# Mutating a nanobody against an ASCH domain-containing protein

The target is an ASCH domain-containing protein from the Parcubacteria group.

Target sequence: MKNWTLRFRQVDKKNFEEVRSGLKSTETRAATIKYRPIEVGNTLTFVCGNDRIVKKITAKYHWPNIDAMVKEIPFKQIMPSVDSVEEMKKAYASYPGYTEKIKEYGLLGFKLEGI

Starting nanobody, numbered sequentially along the chain: QVQLVESGGGLVQAGGSLRLSCAVSGRTFEIAEVGWFRQAPGKEREFVAGILWNGETSYVADSAKGRFTISRDNAKNSVYLQMDSLKPEDTALYYCAAAEDPIADDGDDEEDYDYWGQGTQVTVSS

This is the structural model for those sequences.
Amino acid sequence: MKNWTLRFRQVDKKNFEEVRSGLKSTETRAATIKYRPIEVGNTLTFVCGNDRIVKKITAKYHWPNIDAMVKEIPFKQIMPSVDSVEEMKKAYASYPGYTEKIKEYGLLGFKLEGI
Amino acid sequence: QVQLVESGGGLVQAGGSLRLSCAVSGRTFEIAEVGWFRQAPGKEREFVAGILWNGETSYVADSAKGRFTISRDNAKNSVYLQMDSLKPEDTALYYCAAAEDPIADDGDDEEDYDYWGQGTQVTVSS
Repeated sequence: MKNWTLRFRQVDKKNFEEVRSGLKSTETRAATIKYRPIEVGNTLTFVCGNDRIVKKITAKYHWPNIDAMVKEIPFKQIMPSVDSVEEMKKAYASYPGYTEKIKEYGLLGFKLEGI
Repeated sequence: QVQLVESGGGLVQAGGSLRLSCAVSGRTFEIAEVGWFRQAPGKEREFVAGILWNGETSYVADSAKGRFTISRDNAKNSVYLQMDSLKPEDTALYYCAAAEDPIADDGDDEEDYDYWGQGTQVTVSS
């Protein structure tokens, strides 16, 4: 059983807590080569400072763009803190290089379940 | 993908200066941060300095504070490590590394870096 570690900066603690609470039930990443080996049945360990939580991946998705993603997964399961798909798009655009990463590679989604 | 090529290493006397360059090429939109590491003979590779790709934030390891400065040239897709007041203890192979994601606050973890250069040798004679 393979485990993958995803680290959050302290300034992103709110996003970590959304995963911990289950409000965010689908983790997403631009589909770069780094993240493509992550598969169903693997575990994700989320780390923020000294806090860590482990989730199991129960589904894997690959979408060509944000519009395709939100047609399949309600956007609140991905970003519970935004109030619209337009706000979600702005949030992705604020991450370094993410507009181009998504355009070039698309998006991976990982459905999370507590262990 | 992303390629990193270091340059600027060499032999220098103690108290001298060198400027290392890291040329970043390929899909540079993939990277969020660049760092410098070094490995002296018989020692583990250690973090030296890092800078966000957008240039807004940088920091330097305690062993190099006051002596080393990291900077970025947006036009040339390059990161520089200015090393002043060099000591024989700074002798090492210096690596440039890049991360797709901003590095977490909890230290100089080389596992967070996704791309690595081949290194450039710095030798400081007494």

All structures and changes in binding described here come from computation, not experiment.

## Variant 1: D101Q, I103F, D114Q

With the CDR3 mutations D101Q, I103F and D114Q, the nanobody is predicted to bind far worse. In the starting design, D101 forms salt bridges with target R29 and K34 and a hydrogen bond with target Y35. Binder D114 also pairs with target K34, while I103 only grazes target R9.

The variant cannot be placed reliably on the target. Neutralizing acids that face a basic patch is a plausible cause, although the larger phenylalanine may contribute. The starting design remains the current lead.

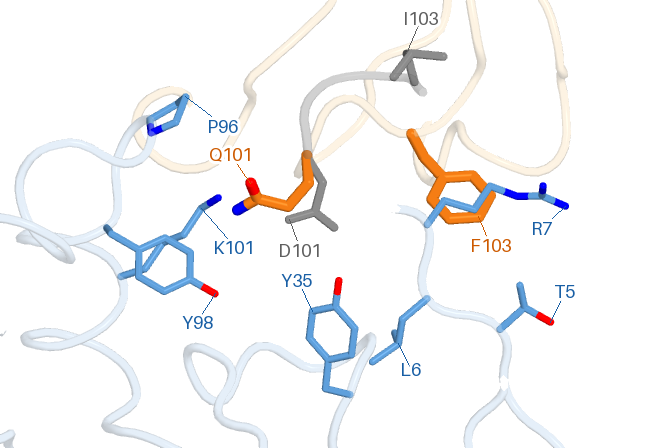
D101Q and I103F overlaid on the earlier pose near target R7, Y35, P96 and K101, with old side chains gray, new ones orange and target residues blue. In every panel, a dashed line is a polar contact in that particular model; the text follows the consensus of the predictions, so the two can differ.

## Variant 2: A104I

The single CDR3 mutation A104I is computed to be strongly unfavorable. Alanine rests against target R7, and with isoleucine no dependable binding mode emerges. A bulky, β-branched side chain may not fit here, or may distort the loop. Alanine stays.

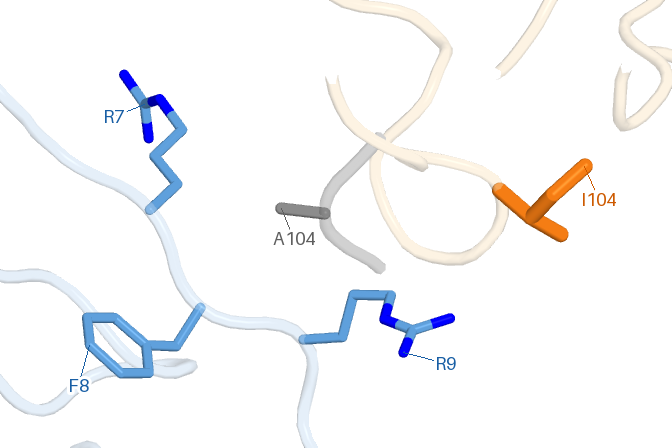
A104I superimposed on the earlier pose, beside target R7, F8 and R9.

## Variant 3: T57V, P102I, D109P

Combining T57V in CDR2 with P102I and D109P in CDR3 gives a variant predicted to bind better. Binder P102 lies against target P96; isoleucine keeps that contact and also reaches target R9. D109P removes a salt bridge to target R7, but binder E111 now pairs with that arginine. Position 57 has no persistent contact before or after.

Broader packing and an exchange of acidic partners could explain the gain, though no mutation can be credited alone. This variant becomes the current lead.

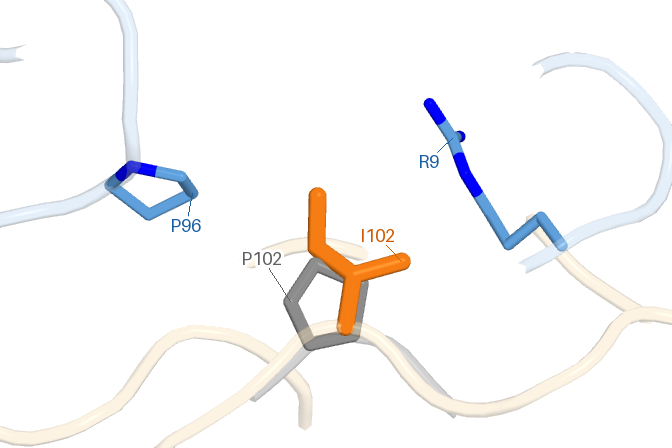
P102I with target R9 and P96.

## Variant 4: E30L

E30L, in CDR1, is computed to be favorable. The glutamate sits against target Y105 and hydrogen-bonds to it, with a backbone hydrogen bond to target K101 as well. Leucine gives up the bond to the tyrosine, keeps the backbone bond and nestles against both residues. Binder R27 also gains packing against target E104.

Lysine's methylene chain and tyrosine's ring offer nonpolar surface, which probably suits leucine better than a carboxylate that must shed water. E30L joins the current lead.

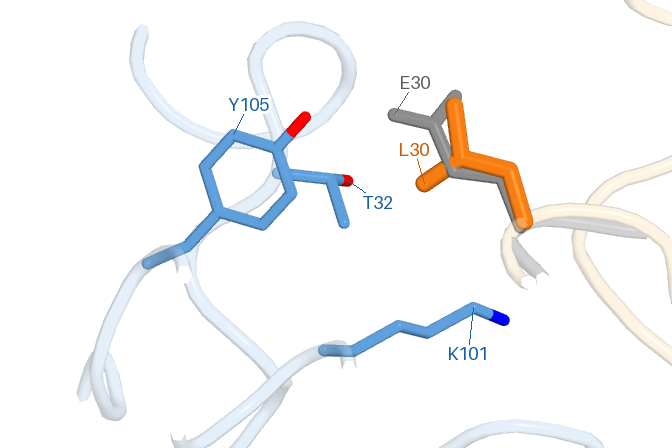
E30L among target T32, K101 and Y105.

## Variant 5: I103W

The CDR3 variant I103W is predicted to bind worse. Tryptophan, like isoleucine, merely brushes target R9, so the added bulk buys no new contact. Elsewhere, binder R27 loses its packing against target E104. The local contacts do not explain the decline, and the mutation is dropped.

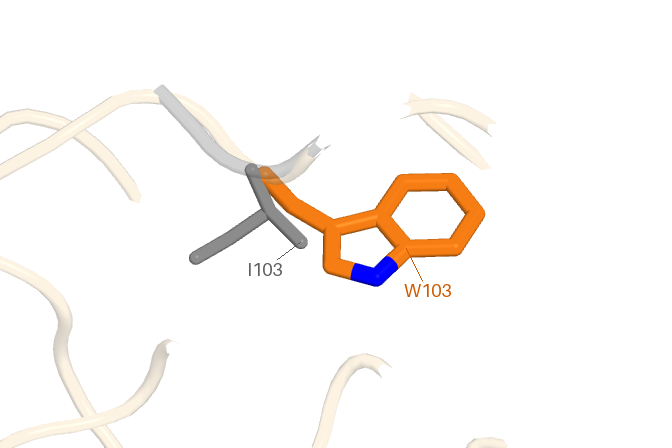
I103W, with no target residue near enough to be drawn.

## Variant 6: D106N

D106N, in CDR3, is computed to be roughly neutral. In the current lead, the aspartate lies against target G49 and hydrogen-bonds to its backbone, whereas asparagine makes no lasting contact. This interaction apparently contributes little, perhaps because water serves as an equally good partner. The current lead keeps D106.

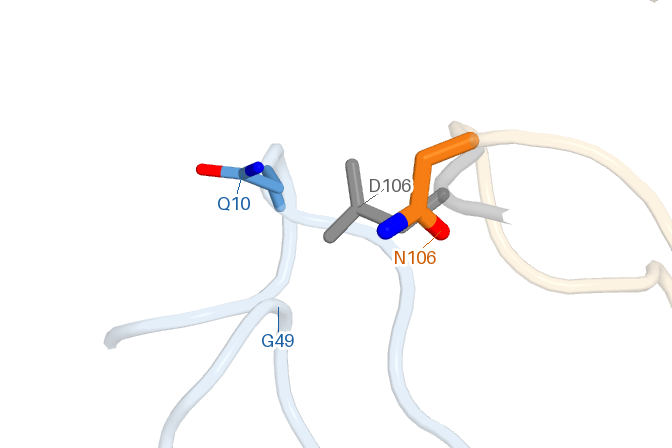
D106N near target Q10 and G49.

## Variant 7: E100T, D105T, E111T

Together, the CDR3 mutations E100T, D105T and E111T are computed to be unfavorable. At binder position 100, threonine retains a backbone hydrogen bond to target K101 but loses glutamate's hydrogen bond to target T32 and its packing against target K34. Binder T105 no longer holds target R9 and Q10, where aspartate packs and bonds to the Q10 backbone. At 111, the salt bridge to target R7 fades to a glancing contact.

Other binder residues respond: D101 loses its salt bridge to target K34, D106 loses its bond to target G49, and A104 moves from target R7 to R9. Threonine seems to lack the reach or charge these sites use, but the individual costs cannot be separated. None is retained.

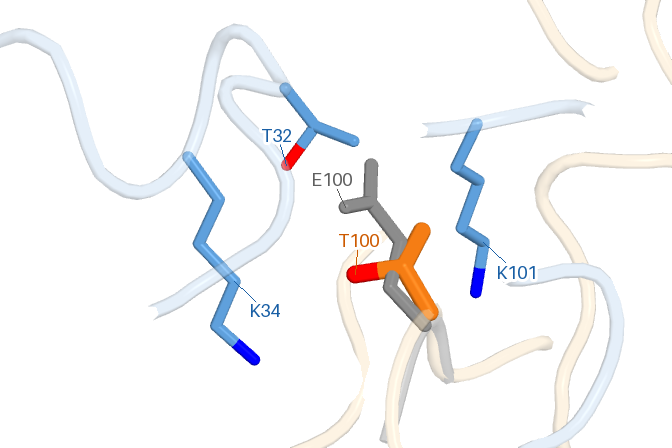
Binder mutation E100T with target T32, K34 and K101.

## Variant 8: D114E

With D114E in CDR3, the nanobody is predicted to bind about as well as the current lead. Either acid rests against target K34 and forms a salt bridge with it, suggesting that the flexible lysine accommodates an extra methylene in its partner. D114 stays.

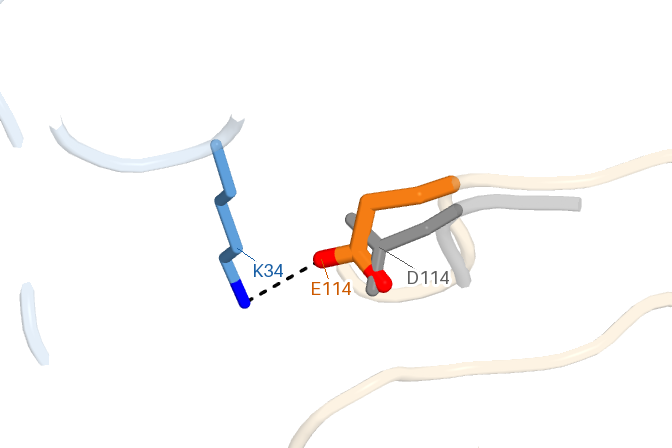
D114E beside target K34.

## Variant 9: R27D, D106E, D112N

R27D in CDR1, with D106E and D112N in CDR3, yields a variant predicted to bind worse. Binder R27 packs and forms a salt bridge with target E104 and hydrogen-bonds to target Y105; aspartate only skims the tyrosine. Binder E106 loses contact with target G49, and N112 trades a salt bridge to target R7 for marginal contact with target R7 and K34.

Placing an acid near target E104 and removing one from target R7 are both possible causes. The current lead is unchanged.

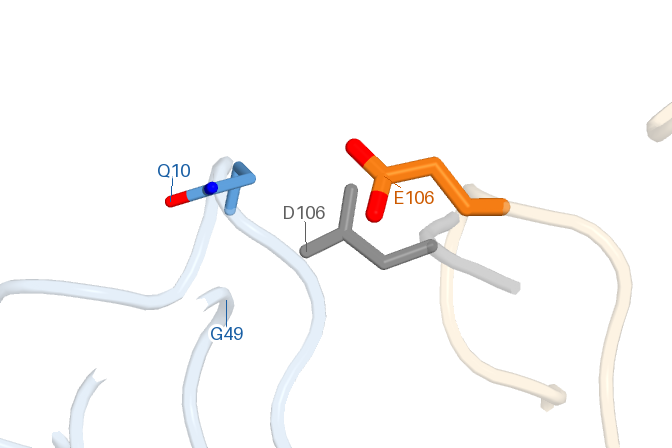
D106E near target Q10 and G49.

## Variant 10: R27I, L52I, I103V

R27I in CDR1, L52I in CDR2 and I103V in CDR3 together are predicted to bind better. Binder I27 gives up arginine's interactions with target E104 and keeps only a faint contact with target Y105. Position 52, previously without a stable contact, now grazes target P96, and position 103 still just brushes target R9.

These contacts do not account for the gain, but they suggest that the salt bridge to target E104 is dispensable in this setting. All three mutations enter the current lead.

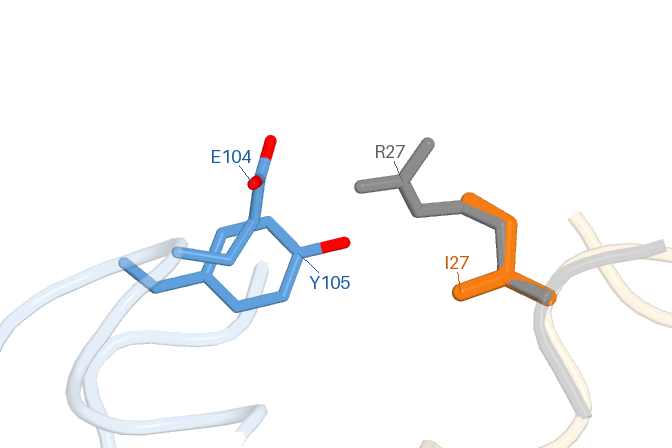
R27I with target E104 and Y105.

## Variant 11: E100T, D105I, P109K

The CDR3 combination E100T, D105I and P109K is computed to be highly unfavorable. In the current lead, binder E100 hydrogen-bonds to target T32, D105 bonds to the backbone of target Q10, and P109 has no regular partner.

The variant's placement is too uncertain to read contacts from. Isoleucine's side chain cannot hydrogen-bond, however, and every mutation here makes the loop less negative, which may suit the target's basic surface poorly. The variant is set aside.

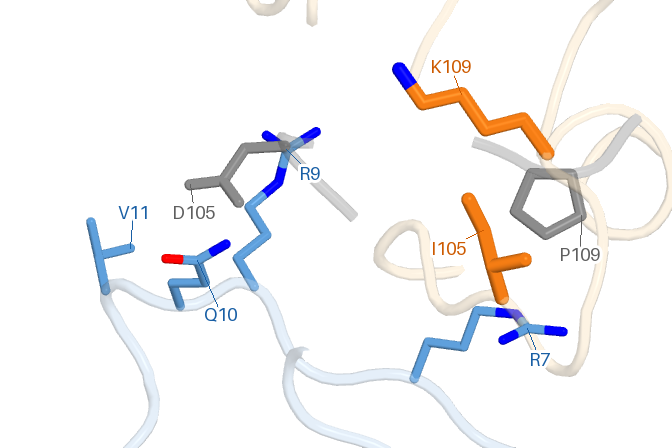
D105I and P109K overlaid on the earlier pose, near target R7, R9, Q10 and V11.

## Variant 12: F29G, I102V, P109V

A variant carrying F29G in CDR1 and I102V and P109V in CDR3 is predicted to bind much worse. Binder F29 lies across the target's helical residues E100, K101, E104 and Y105, while I102 spans target R9 and P96. P109 makes no sustained contact.

No trustworthy complex is obtained. Removing the aromatic ring is a likely cost, although shortening residue 102 or loosening the loop at 109 could also matter. The current lead stands.

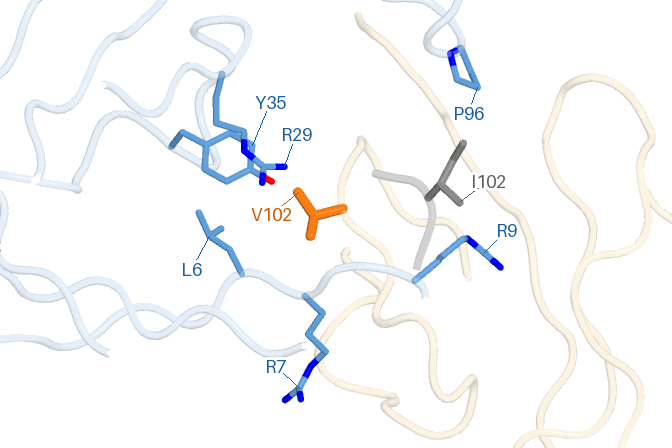
I102V placed on the earlier pose, among target R7, R9, R29, Y35 and P96.

## Variant 13: D112L

On its own, D112L in CDR3 is computed to be strongly unfavorable. The salt bridge to target R7 disappears, and the nanobody shifts to a pose in which L112 makes a backbone hydrogen bond to target K34. Binder E111 also loses its salt bridge to target R7, and D105 loses its bond to the backbone of target Q10.

Because one mutation causes all this, D112 appears to anchor the surrounding loop through a charge pairing that leucine cannot supply. The aspartate is kept.

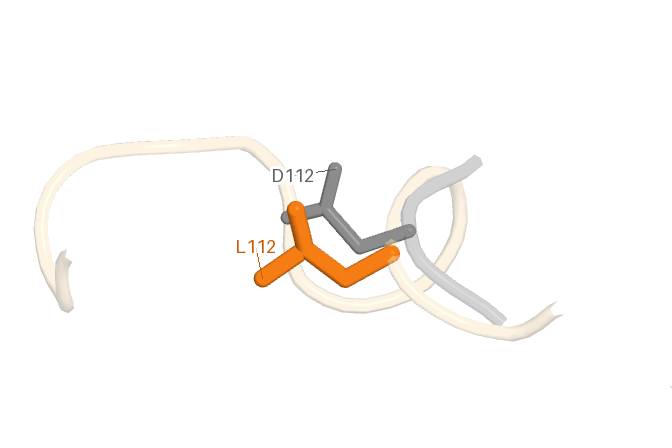
D112L with the old binder overlaid on the new pose and no target residue close enough to be drawn.

## Variant 14: E33D, E100T, P109Y

With E33D in CDR1 and E100T and P109Y in CDR3, the nanobody is predicted to bind far worse. Binder E33 and P109 have no consistent target contacts, whereas binder E100 engages target T32, K34 and K101. The new contacts cannot be assigned with confidence.

Each variant containing E100T fares poorly, which suggests that glutamate's reach or charge matters, but other mutations always accompany it. The current lead is retained.

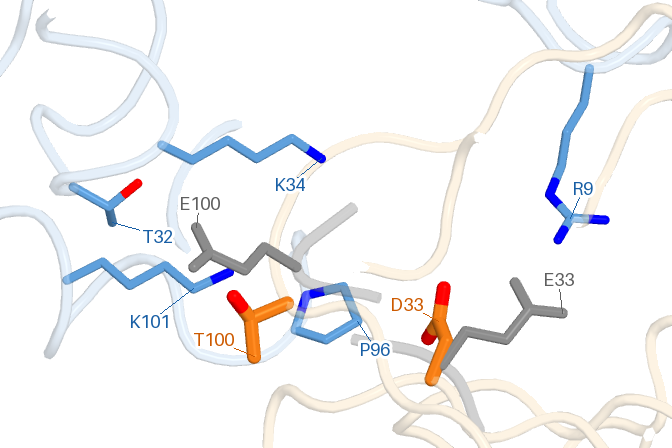
Binder mutations E100T and E33D on the earlier pose, with target R9, T32, K34, P96 and K101.

## Variant 15: L30R, A104V, D105L

L30R in CDR1, combined with A104V and D105L in CDR3, is computed to be very unfavorable. In the current lead, L30 fits against target T32 and K101, A104 lightly contacts target F8 and R9, and D105 lies against target R9 while bonding to the Q10 backbone.

With no reliable structure for the variant, the causes remain conjectural. Arginine may repel target K101, valine repeats the β-branching of A104I, and leucine removes a hydrogen-bonding side chain. These mutations are discarded.

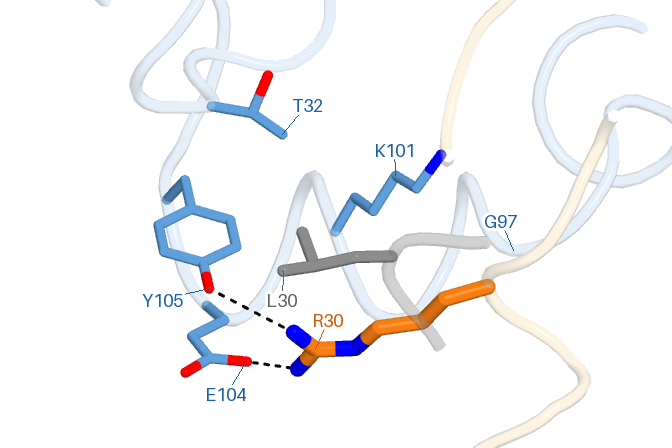
L30R among target T32, G97, K101, E104 and Y105.

## What this target wants from a binder

The best design is variant 10, which is predicted to bind far better than the start and has a confidently modelled interface. It carries R27I, E30L, L52I, T57V, P102I, I103V and D109P.

Final sequence: QVQLVESGGGLVQAGGSLRLSCAVSGITFLIAEVGWFRQAPGKEREFVAGIIWNGEVSYVADSAKGRFTISRDNAKNSVYLQMDSLKPEDTALYYCAAAEDIVADDGDPEEDYDYWGQGTQVTVSS

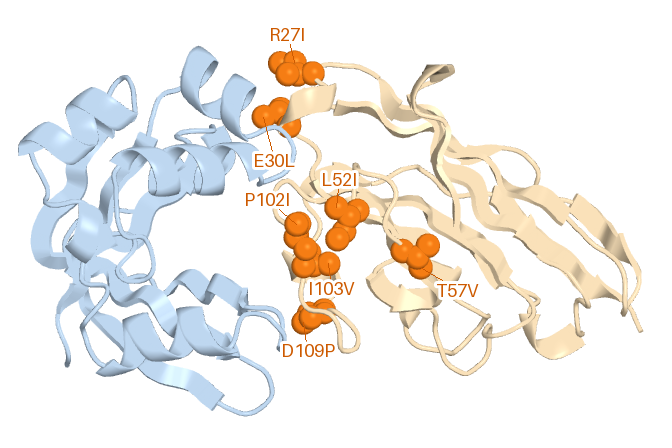
The whole final complex, with the target pale blue, the binder pale orange and side chains that differ from the start as orange spheres.

The predictions favor an acidic CDR3 facing the target's basic residues. Binder D101 pairs with target R29 and K34, binder E111 and D112 with target R7, and either acid at binder position 114 with target K34. Binder E100 and D105 add hydrogen bonds to target T32 and Q10, respectively. The evidence is clearest for D112, whose replacement is tested alone.

Around these charges, the predictions favor nonpolar packing: an aromatic binder F29 across the target helix, L30 against target T32 and K101, A32 against target P96, and I102 against target R9 and P96. Among these, only leucine at 30 has its benefit isolated.

They argue against stripping charge from the anchoring acids, enlarging binder A104 or placing tryptophan at 103. Glycine at 29 and arginine at 30 are also suspect, though seen only in combinations. Not every polar contact needs preserving: the side chain bonds of binder R27 and D106 are lost in variants predicted to bind at least as well.